# Substitutions in a minibinder against a Thermaceae Mrr domain protein

The starting design was a helical minibinder of 65 residues with no reliably predicted position on its target, a restriction endonuclease type IV Mrr domain-containing protein from Thermaceae. Nothing was tested at the bench, and all structures and effects on binding were computed.

Target sequence, possibly one domain of the protein: MVYLRLANFMTPTPAPKRNLARYLAALLNRCPNWVAALPEALSGPQLTARSPSGVVYAFDLQMEGPVGEAEVEGLYKALIPGQRGVMVCQTGEYTPAALERAQEHQILLWSFEQLDYLILAAELEMNAPLAYAGLEVEAPKTYAPEAEPSITASGVFRV

Starting binder: MSEEEKFLRKLIEALKKLRKRYPNAEEWEREQTRSAIKRTKKDIIKLVENSEYKEKYQEIVKDVL

In silico complex, binder last:
């Protein structure tokens, strides 16, 4: 029974957050000319990615919501000058104060919808879907996702 | 083959890959994979409905959706 005691002694790894960071990095690295990596630092963003245009994004992974303004401020303070911040909360549970703070700091707030676009970009090996996750890329004319809300001259919403 | 049809076939391949991933997905990624499947299906449907080659594409996707 010694091995069962040792197995029970093993602390849970921080596997969910580390696995998510590796997964997102792998997805981004499948996108043309993106380079993503997990920083060696013990604190701060769990993932950084450089876009084809040279913009560096730093990702803060929140495994549980709700995500408040303190988390957003923490990411903002951790950014190196020139970096863009991305907060990731899969459930999308952001407090109103977090939304307001993120807008002030120009930090992207990701939920399941933005992650869908990242997955799709990686599977297609195309950058265009990343624009719908808020990343700076040009969308091709042939990519028009179902949930592209826009008010245009043709009506209340796109008709 | 047109660029639009090439894109449609890429979306179909993405959908197939996501469906293969879903049974093996860990808990933390399973709901995300299901969401991505649903979105990819919607994107395929929208492309087909808005295409001047709608009838051709409906035949291509009839066994996939």
């Amino acid at each position: 029974m010694v091995y069962l005691r040792l197995a029970n002694f093993m602390t849970p790894t921080p596997a969910p957050k580390r696995n998510l960071a590796r997964y997102l990095a792998a997805l981004l690295n499948r996108c043309p000319n993106w380079v993503a990596a997990l920083p060696e630092a013990l604190s701060g963003p769990q993932l950084t990615a450089r876009s084809p245009s040279g913009v560096v994004y730093a990702f803060d992974l929140q495994m549980e919501g709700p995500v408040g303004e303190a988390e957003v401020e923490g990411l903002y303070k951790a950014l190196i000058p020139g970096q863009r911040g991305v907060m990731v909360c899969q459930t999308g549970e952001y407090t109103p104060a977090a939304l307001e703070r993120a807008q002030e700091h120009q930090i992207l707030l990701w939920s399941f919808e933005q992650l869908d676009y990242l997955i799709l970009a990686a599977e297609l090996e195309m950058n265009a879907p990343l624009a719908y996750a808020g990343l700076e890329v040009e969308a091709p004319k042939t990519y028009a996702p179902e949930a592209e809300p826009s008010i245009t001259a043709s009506g209340v919403f796109r008709v | 083959m047109s660029e639009e049809e090439k894109f449609l076939r890429k979306l179909i391949e993405a959908l197939k890959k996501l469906r293969k991933r879903y049974p093996n997905a860990e808990e933390w990624e399973r709901e995300q994979t299901r969401s991505a499947i649903k979105r990819t299906k919607k994107d395929i449907i929208k492309l087909v409905e808005n295409s001047e080659y709608k009838e051709k594409y409906q035949e291509i996707v009839k066994d996939v959706l």

A script chose the substitutions and applied them to the template, meaning the best design so far, against which each new design was compared.

## Design 1: L to P at position 11

This substitution was predicted to weaken binding. Neither version of the binder had a dependable placement, so contacts could not explain the result. Proline lacks a backbone amide hydrogen and may have disrupted helix 1. The starting design remained the template.

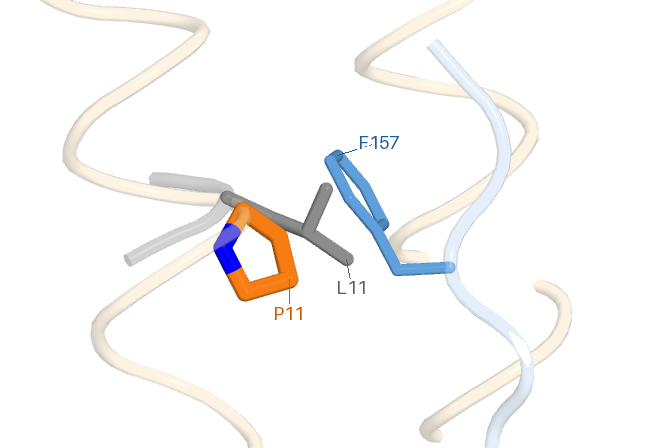
L to P at position 11 near target F157, with the old binder laid onto the new pose (old side chain gray, new orange, target blue). Here and below, any dashes link polar atoms that lie close in one sampled model; only those that persist from model to model count as bonds in the text.

## Design 2: K to S at position 17, E to L at position 29

Together these were predicted to strengthen binding greatly, and the design became the template. The previously unplaced binder now had a defined site. Its S17, in helix 1, hydrogen-bonded to target E123, and its L29, in helix 2, rested against target Y23. A hydroxyl suits a carboxylate, and leucine suits an aromatic ring better than glutamate does, so either substitution could have contributed.

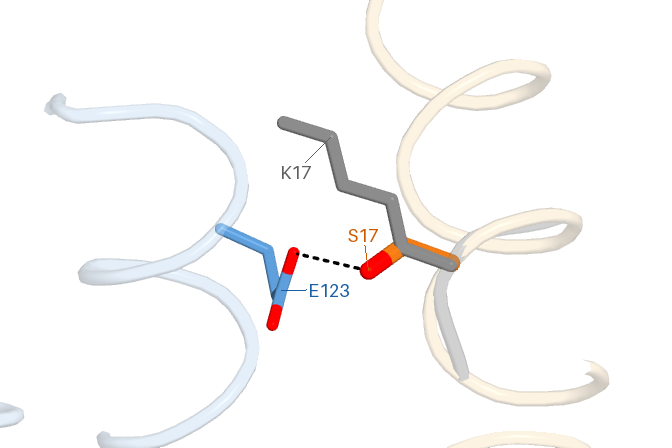
K to S at position 17 with target E123, the old binder laid onto the new pose.

## Design 3: Q to R at position 32, R to S at position 39

The pair was predicted to weaken binding sharply and was dropped. In helix 2 of the template, Q32 hydrogen-bonded to target D116 and the F112 backbone while lying against F112, L115 and I119. Binder R39 contacted target D116 and hydrogen-bonded to Y117. The variant had no clear placement, perhaps because arginine was too long for the first site or serine too short for the second.

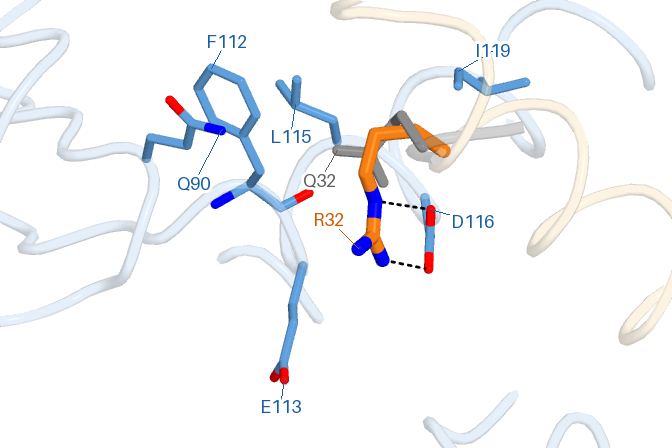
Q to R at position 32 among target Q90, F112, L115, D116 and I119.

## Design 4: F to Y at position 7, S to E at position 35

Binding was predicted to weaken greatly, so the template stayed. Binder F7 had sat against target L124 and M126, and binder S35 had hydrogen-bonded to target D116. The variant's position was uncertain. Tyrosine may have brought a hydroxyl into a nonpolar patch, while glutamate would have faced another negative charge.

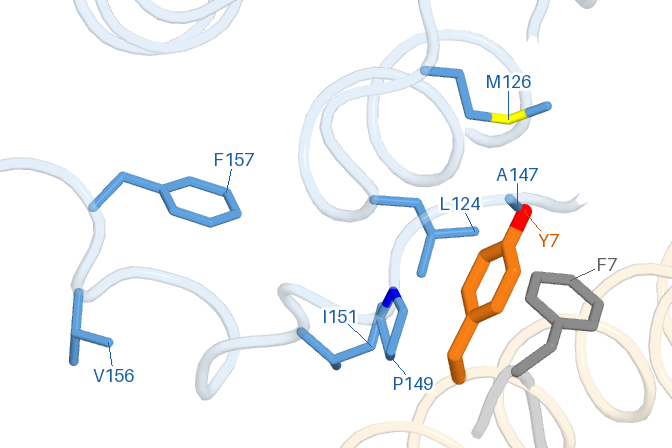
F to Y at position 7 near target L124, M126, P149 and I151.

## Design 5: L to F at position 18, E to A at position 31

These substitutions were predicted to weaken binding considerably and were not kept. Binder L18 had leaned on target E123, and binder E31 on target F112, but the new design could not be placed reliably. A rigid ring may have crowded the first contact, and alanine offered little surface for the second.

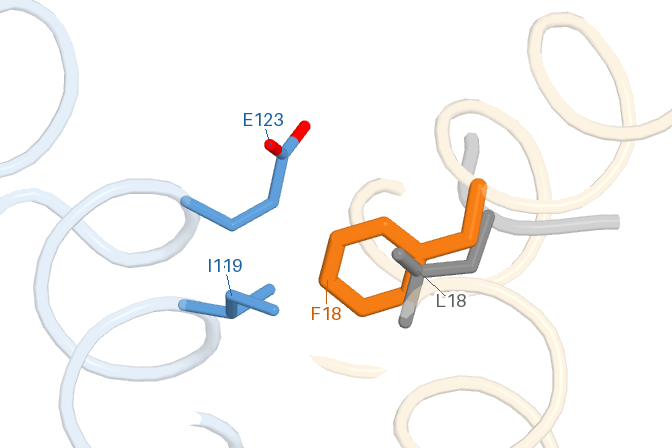
L to F at position 18 beside target I119 and E123.

## Design 6: R to K at position 21, L to F at position 47

This combination was predicted to strengthen binding substantially and became the template. Like the arginine before it, binder K21 formed a salt bridge with target E123 while lying near the positive target R30. Binder L47 had made no consistent contact, and F47 only grazed target T142. Binder F7 also lost its contact with target L124. These modest differences did not explain so large a gain.

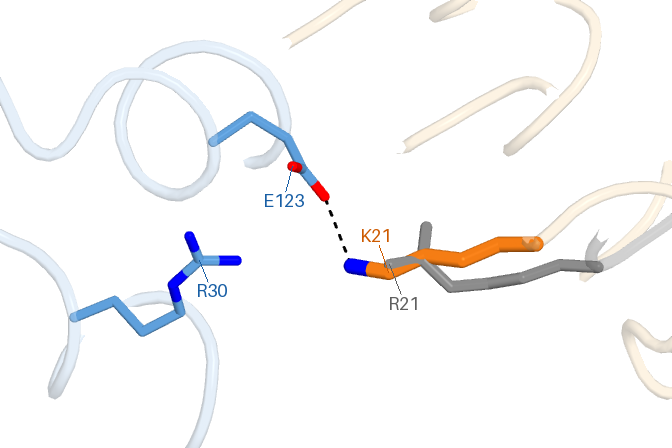
R to K at position 21 with target R30 and E123.

## Design 7: K to R at position 10, R to I at position 39

A large weakening of binding was predicted, and the template was retained. Binder K10 had hydrogen-bonded to the backbone of target L124, while binder R39 had made a salt bridge with target D116 and a hydrogen bond with Y117. No trustworthy pose remained. Isoleucine could supply neither of R39's polar interactions, a plausible cause, although the bulkier charged group at position 10 may also have mattered.

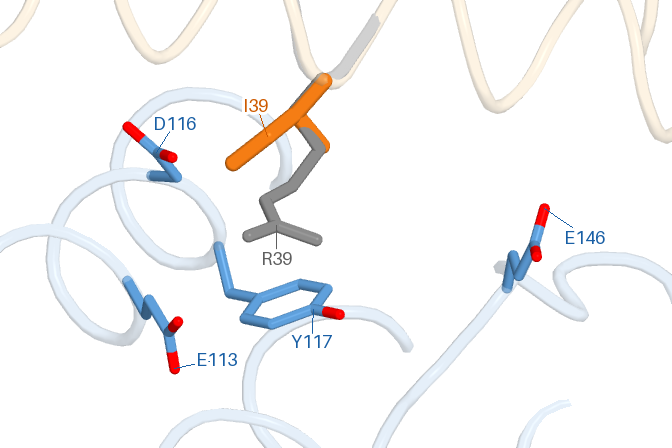
R to I at position 39, laid onto the template's pose, with target E113, D116 and Y117.

## Design 8: D to V at position 43

The substitution was predicted to strengthen binding and was carried forward. Binder D43, in helix 2, had hydrogen-bonded to target Y143, whereas V43 settled against target L120, and the pose shifted. Binder E31 gained contact with target F112, and binder A36 with target D116. Binder F7 left target Y143, and binder R39 lost its hydrogen bond to target Y117. The nonpolar match with leucine and the adjusted fit apparently outweighed those losses.

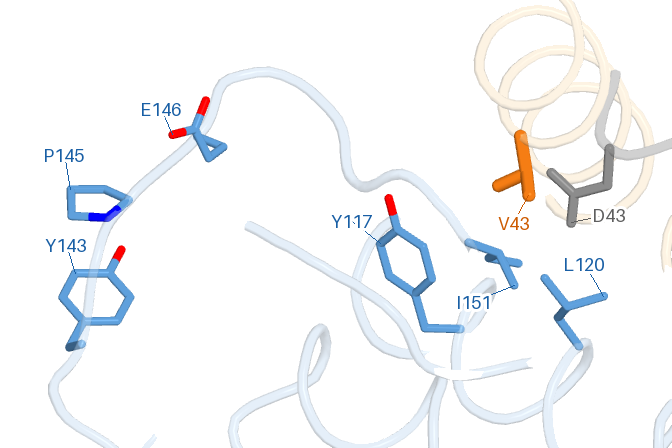
D to V at position 43 near target Y117, L120 and Y143.

## Design 9: L to T at position 18, T to N at position 40

The two changes were predicted to weaken binding markedly and were discarded. Binder L18 had lain against target I119 and E123, while binder T40 only brushed target L120. The variant lacked a settled position. Threonine probably covered less of I119 than leucine had, and the more polar asparagine may have been a poor neighbor for L120.

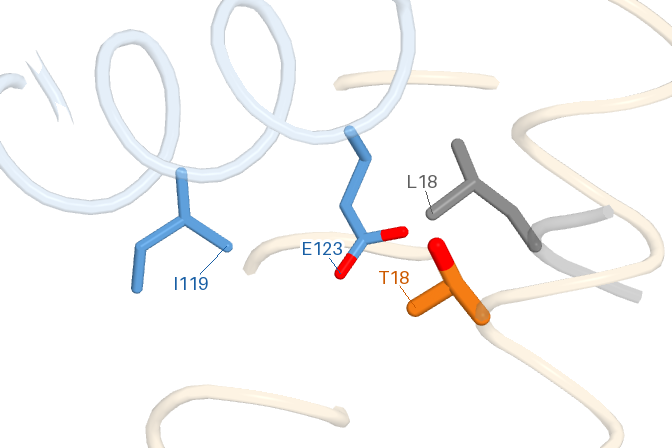
L to T at position 18 beside target I119 and E123.

## Design 10: L to D at position 29

On its own, this substitution was predicted to weaken binding greatly, leaving the template unchanged. Binder L29 had rested on target Y23, and with aspartate the binder had no dependable pose. A short, charged side chain was probably a poor partner for the ring. The earlier designs with glutamate here had also been unplaced, consistent with a preference for a nonpolar residue.

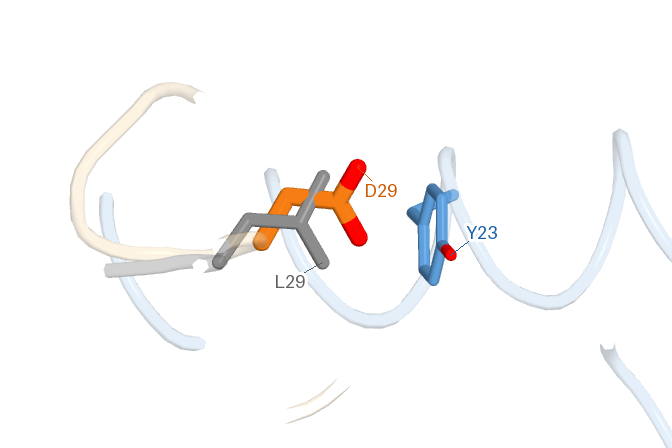
L to D at position 29, laid onto the template's pose, with target Y23.

## Design 11: Q to G at position 32, R to E at position 39

Predicted binding weakened steeply, and neither change was kept. Binder Q32 had hydrogen-bonded to target Q90, D116 and the F112 backbone. Binder R39 had paired with target D116 and lain along E113 and Y117. The variant's placement was unresolved. Glycine removed the amide and may have loosened the helix, while glutamate was probably repelled by the acidic patch.

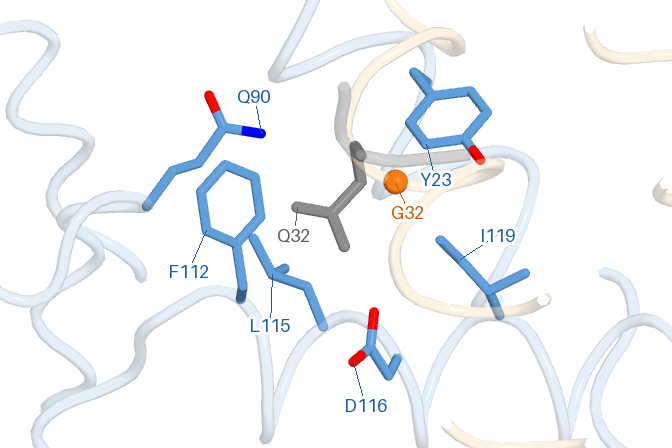
Q to G at position 32, laid onto the template's pose, with target Q90, F112 and D116.

## Design 12: E to K at position 3, A to P at position 36

This pair was predicted to weaken binding severely and was set aside. Binder E3 had no lasting target contact, but binder A36 sat against target D116 and I119, its backbone hydrogen-bonded to D116. Proline cannot donate a backbone hydrogen bond and tends to kink helices. That could explain why the pose became uncertain, though the charge reversal was not tested separately.

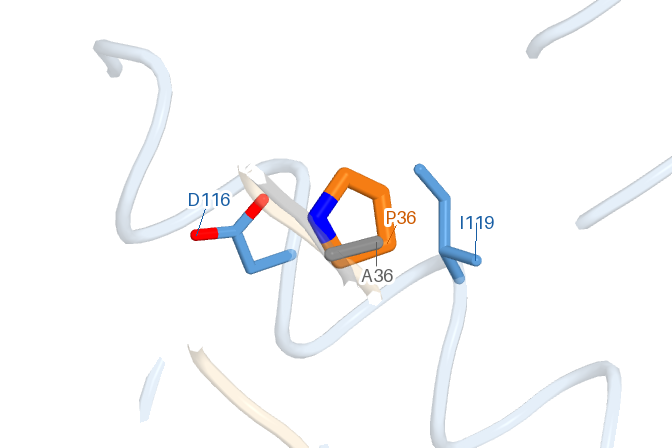
A to P at position 36, laid onto the template's pose, with target D116 and I119.

## Design 13: W to Q at position 28, K to H at position 46

The model predicted that binding would weaken greatly, so the template stood. Binder W28 had spanned target N19, L20 and Y23, and binder K46 had touched target S150. No convincing placement emerged. Losing the broad indole surface was a likely cause, but histidine's shorter reach could have contributed.

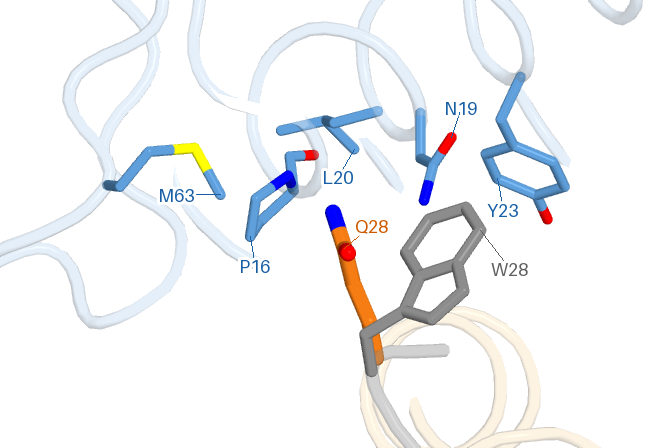
W to Q at position 28, laid onto the template's pose, with target N19, L20 and Y23.

## Design 14: K to V at position 10, A to K at position 14

These helix 1 substitutions were predicted to weaken binding sharply and were dropped. Binder K10 had lain along target L124 and hydrogen-bonded to its backbone, while binder A14 lightly met target L120, E123 and L124. The variant had no secure position. Valine's side chain could not make that bond, and lysine may have been too large for alanine's space.

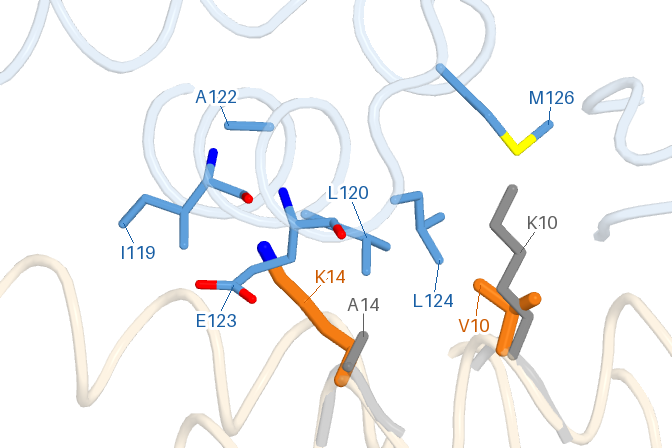
A to K at position 14 and K to V at position 10, laid onto the template's pose, with target L120, E123 and L124.

## Design 15: S to G at position 17, Q to E at position 32

Binding was predicted to weaken by a wide margin, and the template was kept. The binder adopted a different pose. Its S17 had hydrogen-bonded to target E123, but G17 merely skimmed target Y117. Binder E32 gave up glutamine's network with target Q90, F112 and D116 for faint contact with M126 and A128. Glutamate is similar in size, so its charge and lack of a donor may have mattered, as may the lost serine hydroxyl.

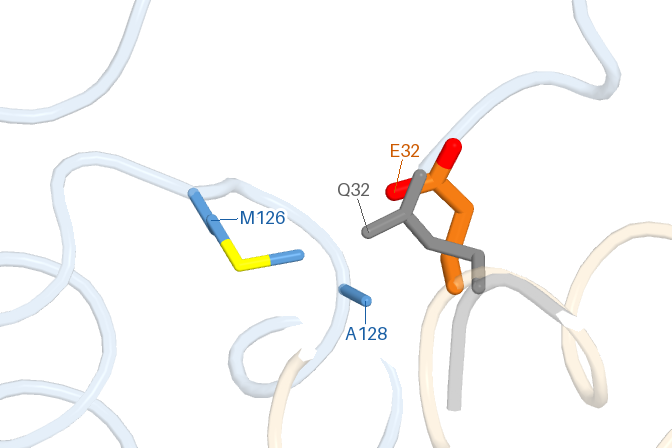
Q to E at position 32 with target M126 and A128, the old binder laid onto the new pose.

## Design 16: S to N at position 35, F to M at position 47

The combination was predicted to weaken binding substantially and was not adopted. Binder S35 had touched target F112 and hydrogen-bonded to D116, whereas N35 had no regular partner. Binder F47 had contacted target I151, but M47 met target Y117.

As the pose shifted, binder K10 and L11 gained contacts with target M126 and L120, respectively. Binder L18 left target I119, binder E31 left target F112, and binder Q32 lost its hydrogen bond to target Q90. The new contacts apparently did not compensate.

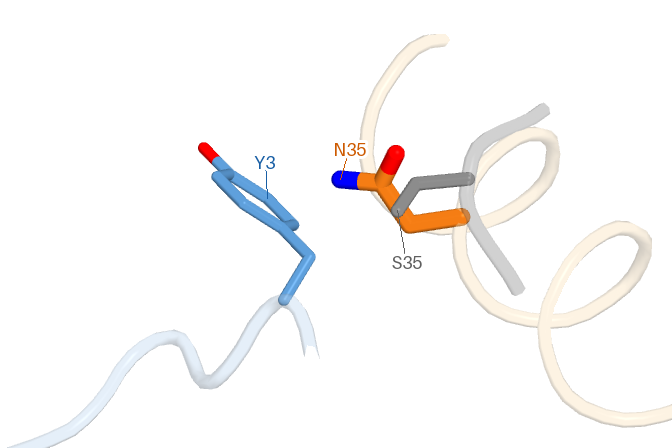
S to N at position 35 with target Y3, the old binder laid onto the new pose.

## Design 17: F to W at position 7, W to D at position 28

These changes were predicted to weaken binding greatly and were discarded. Binder F7 had nestled against target M126 and I151, and binder W28 against target N19, L20 and Y23. The variant could not be positioned with confidence. Tryptophan may have overfilled the first site, while aspartate replaced a large aromatic surface with a small charged group at the second.

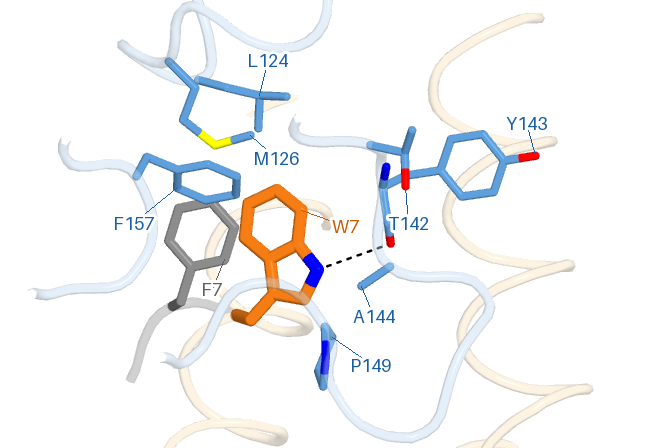
F to W at position 7 near target L124, M126, Y143 and P149.

## The final design

Design 8 was the best overall, with a confidently modelled interface and far stronger predicted binding than the start. It carried K to S at position 17, R to K at position 21, E to L at position 29, D to V at position 43 and L to F at position 47.

Final binder: MSEEEKFLRKLIEALKSLRKKYPNAEEWLREQTRSAIKRTKKVIIKFVENSEYKEKYQEIVKDVL

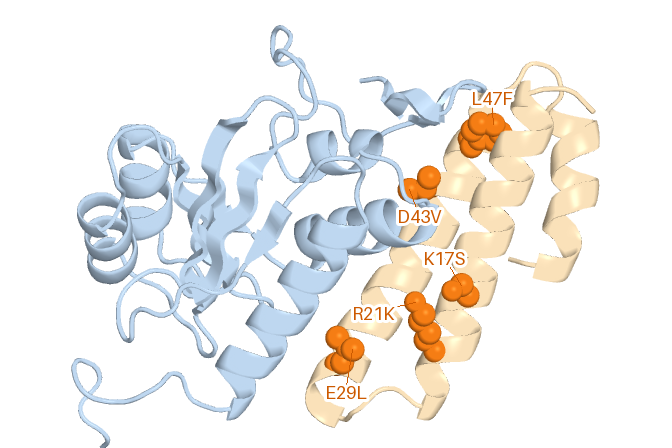
The final complex, with the target pale blue, the binder pale orange and side chains that differ from the start as orange spheres.

## What this target wants from a binder

The predictions favored a polar center on binder helix 2, built around target D116: an amide at Q32, a small hydroxyl at S35, a compact helix-forming residue at A36 and a positive charge at R39. Hydrophobic side chains flanked it, with binder W28 and L29 against target Y23, binder V43 against target L120 and binder F47 against target I151.

On helix 1, they favored binder S17 and K21 as polar partners for target E123, and binder K10 as a donor to the target L124 backbone. Binder F7 and L18 supplied nonpolar surface near target M126 and I119, respectively.

The predictions disfavored proline within the helices, acidic residues facing target D116 or Y23, extra bulk at binder positions 7, 14 and 18, and smaller polar replacements for binder L18 or W28. Most of these preferences were inferred from paired substitutions. The most direct evidence was at binder positions 29 and 43, where a nonpolar side chain was predicted to give stronger binding than aspartate.